# Shaping a minibinder against a starvation-inducible DNA-binding protein

Our starting design was a 78-residue minibinder, modelled with two helices and their connecting loop against a largely helical patch of its target, a starvation-inducible DNA-binding protein from Actinomycetes. Nothing here was measured; every structure and outcome was computed.

The target: MAQKSDSKTPKKSSAKKSASKSSGPITSPLGDADREITGEVLQDTLLDLIDLHLVAKQAHWNVVGRFFRDVHLQLDELVTAARGYADDVAERAVAIGVSPDGRAATVAKGSGLPEFPADWRTDKQVIEAIVDSLGEVITRLRKRIDETDKTDLVTQDLLIAISSDLEKSRWMWQAQLA

The starting binder: SRRRREFIEGLMRLAEFASRKPRYRGKEGIRKFSQKIIRQARENGFEDLARELQRFYEENKNLSGDEFYRRLLELLSQ

On the binder's first helix, Leu14 and Phe17 lay against the target around Ile37, and Arg13 paired with target Asp34. The binder's loop offered Lys21, Arg23 and Tyr24 to the target's Glu147, Glu40 and Asp44. Its second helix ran past target Asp32 and Glu36. Each step made one or two swaps in the best design so far, which I'll call the parent.

## The first helix and its neighbours

We began with alanine in place of binder Phe17, a swap predicted to hurt binding badly. The ring had rested on the target's Ile37, Glu40, Val41 and Glu147. With alanine, the model could not settle on a placement for the binder, probably because a methyl group leaves most of that surface uncovered.

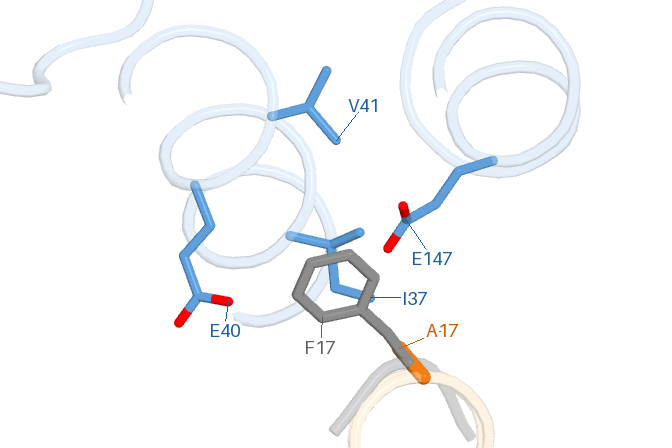
Alanine in place of Phe17 near target Ile37, Glu40, Val41 and Glu147, with the old side chain gray, the new one orange and target residues blue. Here and below, any dashes link polar atoms that lie close in one sampled model; the text counts only contacts that most of the models share.

With methionine in place of both Phe17 and Gly45, the binder was expected to bind far less avidly than the parent. Again no reliable pose emerged. Gly45 had made no lasting contact, so I suspect that flexible methionine stood in poorly for a flat ring, though the swaps were not separated.

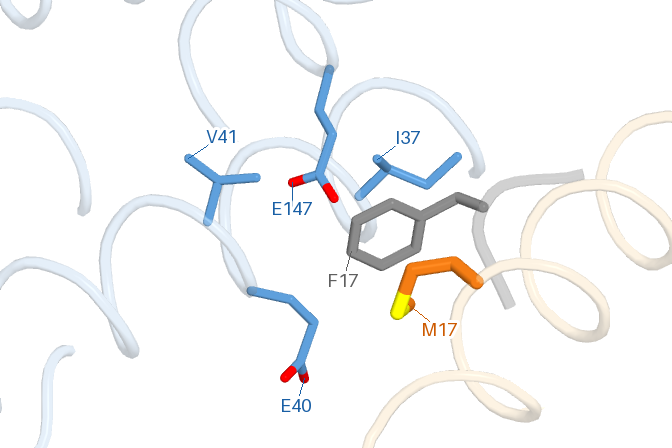
Methionine in place of Phe17, with target Ile37, Glu40, Val41 and Glu147.

In the model, alanine in place of Arg13 and leucine in place of Phe17 left the binder much worse at binding, with no dependable placement. This removed both the ring and the arginine, which had paired with target Asp34 and leaned on Lys150. Either loss could have been responsible.

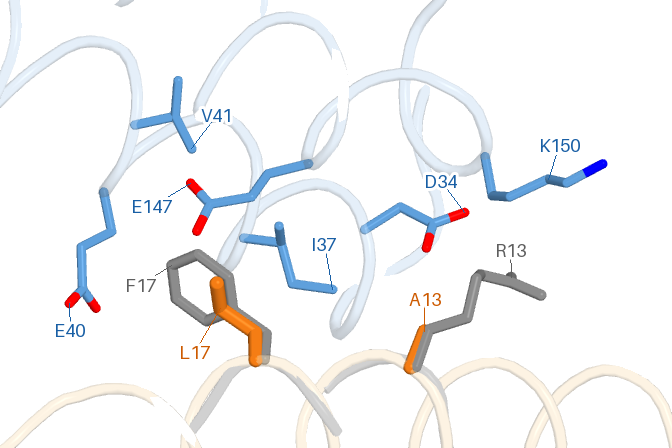
Alanine in place of Arg13 and leucine in place of Phe17, laid onto the parent's pose beside target Asp34, Ile37, Glu40 and Glu147.

Leucine in place of Lys21, with phenylalanine in place of Gln40, was predicted to hurt binding. The new ring reached target Glu36 as well as Asp32. But leucine gave up the lysine's salt bridge to target Glu147, and binder Arg13 came off target Lys150. Those losses may have outweighed the extra packing.

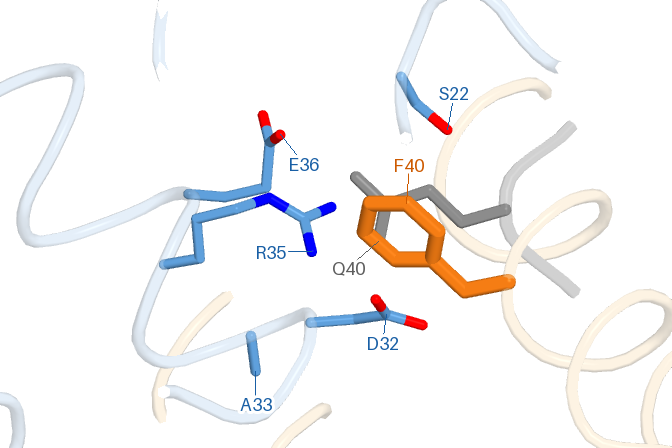
Phenylalanine in place of Gln40, near target Asp32, Ala33 and Glu36.

Lysine in place of Arg3 and asparagine in place of Leu14 gave a variant expected to bind far less avidly, and its position was uncertain. Arg3 had touched target Lys16, while Leu14 had covered Ala33 and Ile37. A polar amide plausibly suited that greasy spot poorly, although both swaps could have contributed.

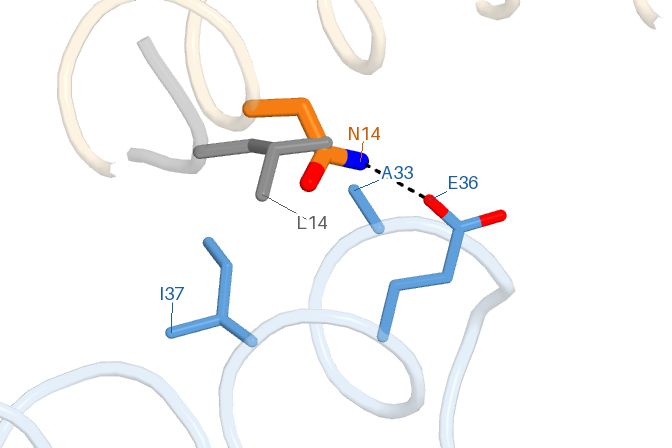
Asparagine in place of Leu14, with target Ala33, Glu36 and Ile37.

Phenylalanine in place of Leu14, on its own, left the modelled binder better at binding. The ring kept target Ala33 and Ile37 and extended to Glu36, while binder Gln40 gained a hydrogen bond to the backbone of Ala33. A broader hydrophobic side chain apparently filled the site more fully. This became the parent.

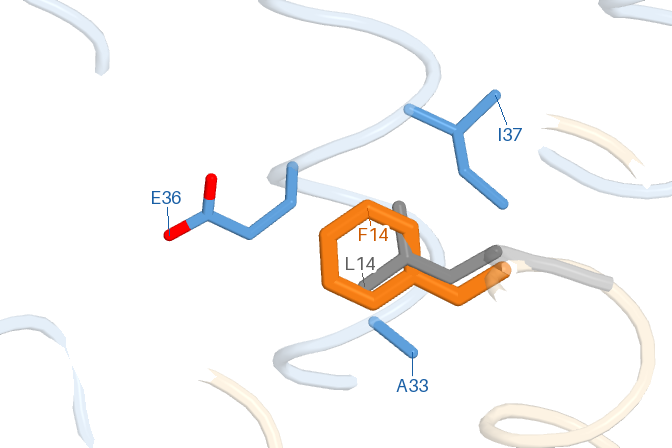
Phenylalanine in place of Leu14, with target Ala33, Glu36 and Ile37.

## Around target Ile37 and Glu40

Tyrosine in place of Phe17, with tryptophan in place of Gln40, was predicted to help binding. Tyrosine stayed on target Ile37, Glu40 and Glu147, let go of Val41, and added a hydrogen bond to Glu40. Tryptophan traded the glutamine's backbone hydrogen bond for packing across target Asp32, Ala33 and Glu36.

Nearby, binder Phe14 lost touch with Ala33, while binder Lys36 settled against target Glu36 and gained a salt bridge to Glu40. We cannot divide the credit between the swaps, and both went forward.

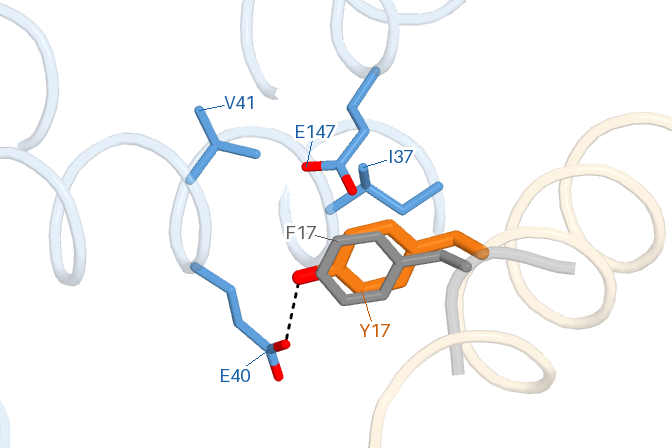
Tyrosine in place of Phe17, with target Ile37, Glu40, Val41 and Glu147.

With tyrosine in place of Gly10 and lysine in place of Tyr24, the binder was expected to bind much less avidly than this new parent. No convincing complex was found. Gly10 had only grazed target Ala33, where a ring might not fit, and Tyr24 had both packed against and hydrogen-bonded to target Glu40. Crowding, lost contacts or both could explain it.

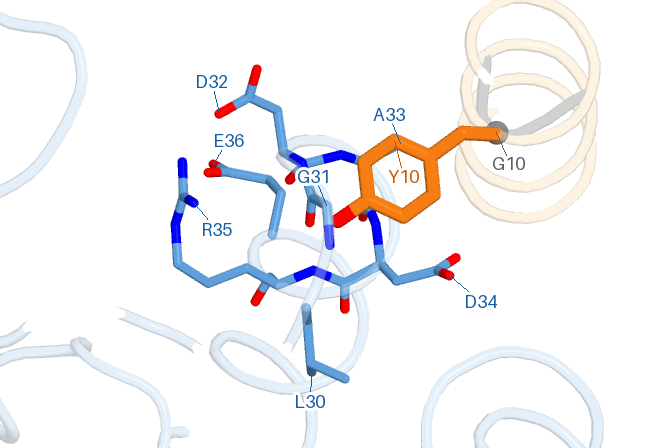
Tyrosine in place of Gly10, laid onto the parent's pose near target Asp32, Ala33 and Asp34.

In the model, glutamine in place of Tyr17 and methionine in place of Lys21 left the binder far worse at binding, without a trustworthy pose. Glutamine can hydrogen-bond but has no ring to lay over target Ile37, and methionine has no charge to offer Glu147. Once more, a variant without an aromatic residue at binder position 17 had fared badly.

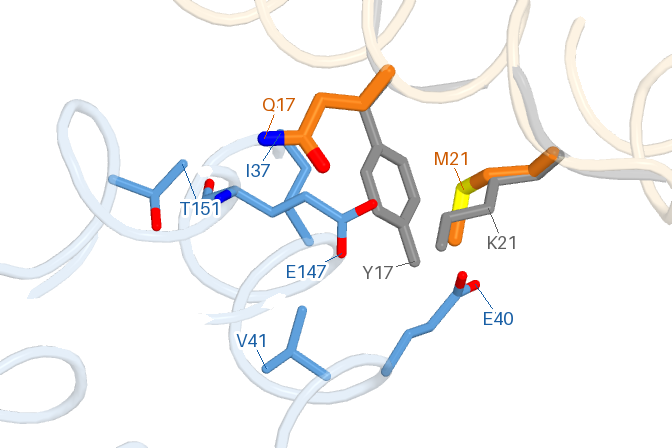
Glutamine in place of Tyr17 and methionine in place of Lys21, laid onto the parent's pose near target Ile37, Glu40 and Glu147.

Lysine in place of Arg23, with glutamate in place of Lys32, was predicted to help binding. The arginine had bridged to target Glu40 and Asp44, whereas the lysine held only Glu40. Binder position 32 made no steady contact before or after. The contacts did not explain the gain, but both swaps joined the parent.

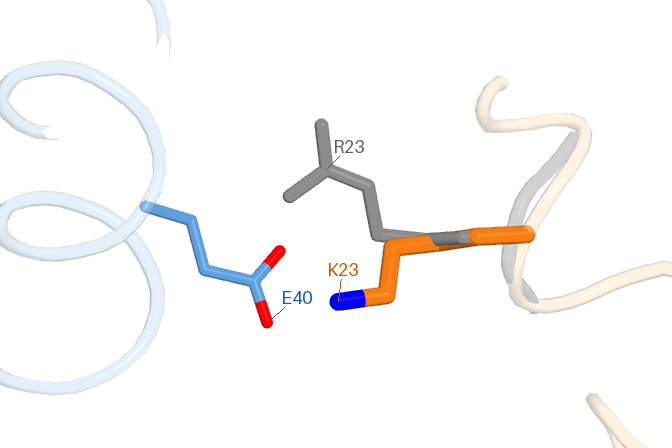
Lysine in place of Arg23 beside target Glu40, with the old binder laid onto the new pose.

## Around target Ala33 and Asp34

Serine in place of Gly10 and proline in place of Gly45 gave a variant expected to bind about as well as the parent. Serine brushed target Ala33 and Asp34, proline made no lasting contact, and binder Asn44 lost its hydrogen bond to target Asp32. A small side chain seemed tolerable at position 10, but we kept the parent.

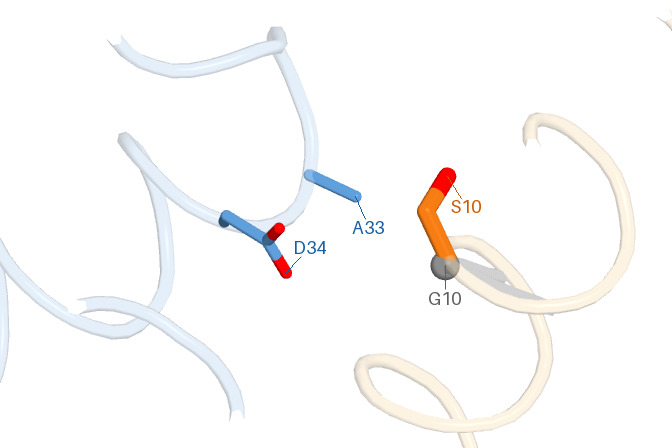
Serine in place of Gly10, with target Ala33 and Asp34.

Glutamine in place of Arg3 and tyrosine in place of Arg13 left the modelled binder much worse at binding. By now Arg3 had no steady contact, and neither did its replacement. Tyrosine packed against the target's Lys12, Ile37, Lys150 and Thr151, but the salt bridge to Asp34 disappeared and the binder shifted. Extra packing apparently could not replace that charge pair.

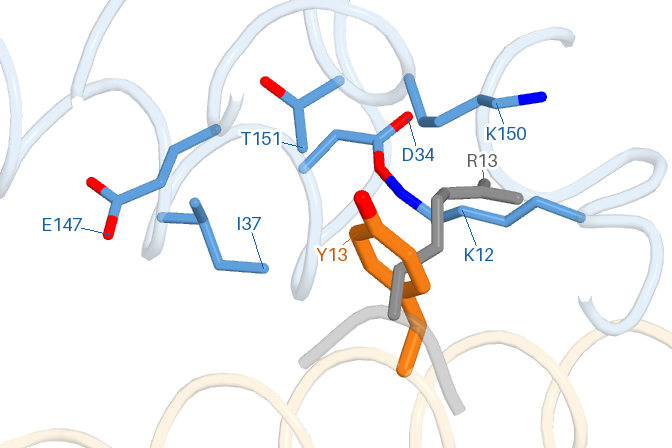
Tyrosine in place of Arg13, with target Lys12, Asp34, Ile37, Lys150 and Thr151.

Valine in place of Arg13, with histidine in place of Tyr24, was predicted to hurt binding severely. Valine lost target Asp34 and Lys150 and merely grazed Ile37. Histidine kept the hydrogen bond to target Glu40 but not the packing. The binder moved, and its Lys36 also lost the bridge to Glu40, so the damage may have had several sources.

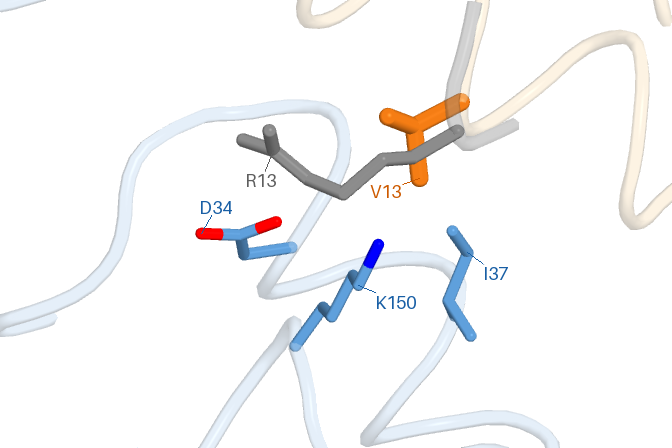
Valine in place of Arg13, with target Asp34, Ile37 and Lys150.

## Around target Ser22 and Asp32

With arginine in place of Glu43, the binder was expected to bind much as the parent did. The glutamate had hydrogen-bonded to target Ser22 while sitting near the like-charged Asp32. Arginine simply rested on Ser22, so losing the bond and relieving the repulsion may have cancelled out.

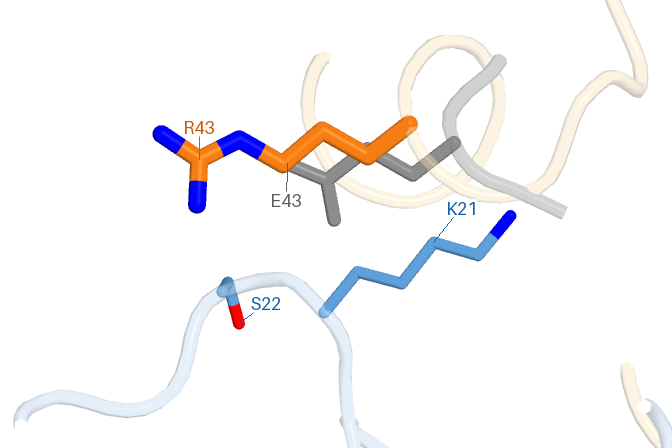
Arginine in place of Glu43, with target Lys21 and Ser22.

In the model, lysine in place of Glu43 left the binder no better or worse at binding. It gave up target Ser22 and formed a salt bridge to Asp32, but came close to the target's positive Arg35. With both charges nearby, this site seemed to have little preference, and Glu43 stayed.

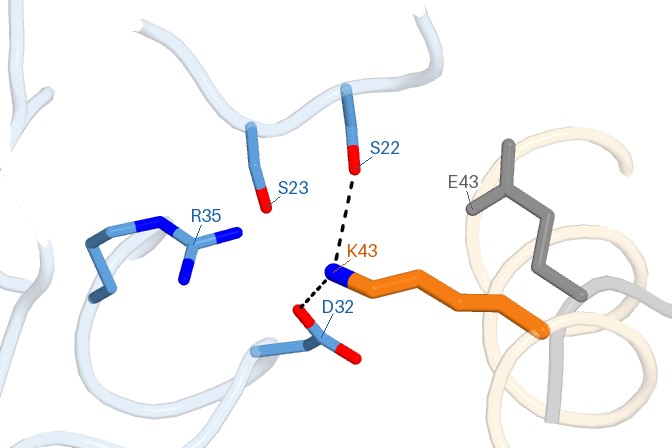
Lysine in place of Glu43, with target Ser22, Asp32 and Arg35.

Glutamine in place of Arg13, with alanine in place of Glu43, was predicted to hurt binding greatly. Glutamine lay on target Ile37 instead of holding Asp34 and Lys150, alanine lost Ser22, and the pose shifted. Given the tolerance at position 43, the missing arginine was the likelier cause, although it was never swapped alone.

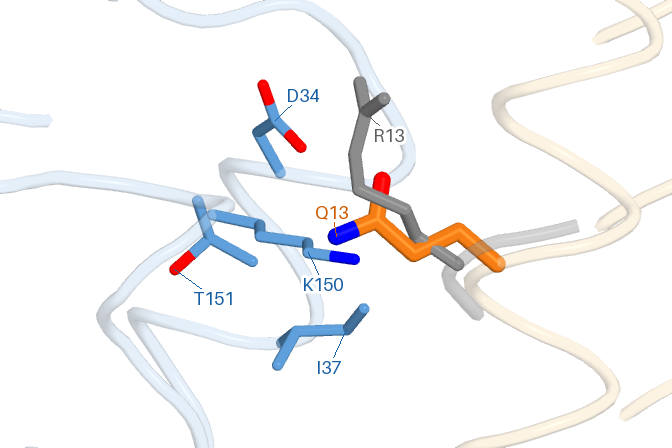
Glutamine in place of Arg13, with target Asp34, Ile37, Lys150 and Thr151.

Tryptophan in place of Asn44 gave a variant expected to bind less avidly than the parent. Both side chains hydrogen-bonded to target Asp32, so the contacts did not account for the decline. The added bulk brought no new packing, and Asn44 stayed.

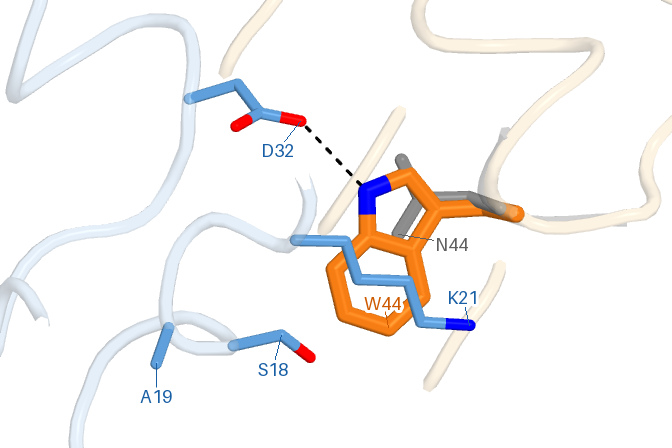
Tryptophan in place of Asn44 near target Lys21 and Asp32, with the old binder laid onto the new pose.

## The whole interface

The best design carried phenylalanine in place of Leu14, tyrosine in place of Phe17, lysine in place of Arg23, glutamate in place of Lys32 and tryptophan in place of Gln40. It was predicted to bind far better than the starting design, with a confidently modelled interface.

Its sequence: SRRRREFIEGLMRFAEYASRKPKYRGKEGIREFSQKIIRWARENGFEDLARELQRFYEENKNLSGDEFYRRLLELLSQ

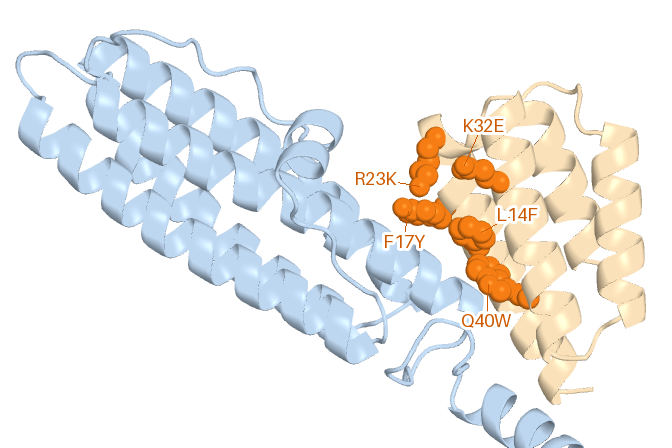
The final complex, with the target pale blue, the binder pale orange and the side chains that differ from the start as orange spheres.

So what did this target want? The predictions favored aromatic rings over target Ile37, with phenylalanine at binder position 14 and tyrosine at 17, whose hydroxyl reached target Glu40. Tryptophan at binder position 40, introduced alongside that tyrosine, covered the target's Asp32, Ala33 and Glu36.

Around those rings, the predictions favored positive side chains facing the target's acids: Arg13 at Asp34, Lys21 at Glu147, Lys23 at Glu40, and Lys36 at Glu36 and Glu40. Binder Tyr24 added packing and a hydrogen bond at target Glu40, while binder position 43 accepted either charge.

They argued against a non-aromatic residue at binder position 17 and against tryptophan at 44. On the less certain evidence of paired swaps, they also discouraged removing the charge at 13 or 21, replacing Tyr24, making position 14 polar, or putting a bulky ring at 10.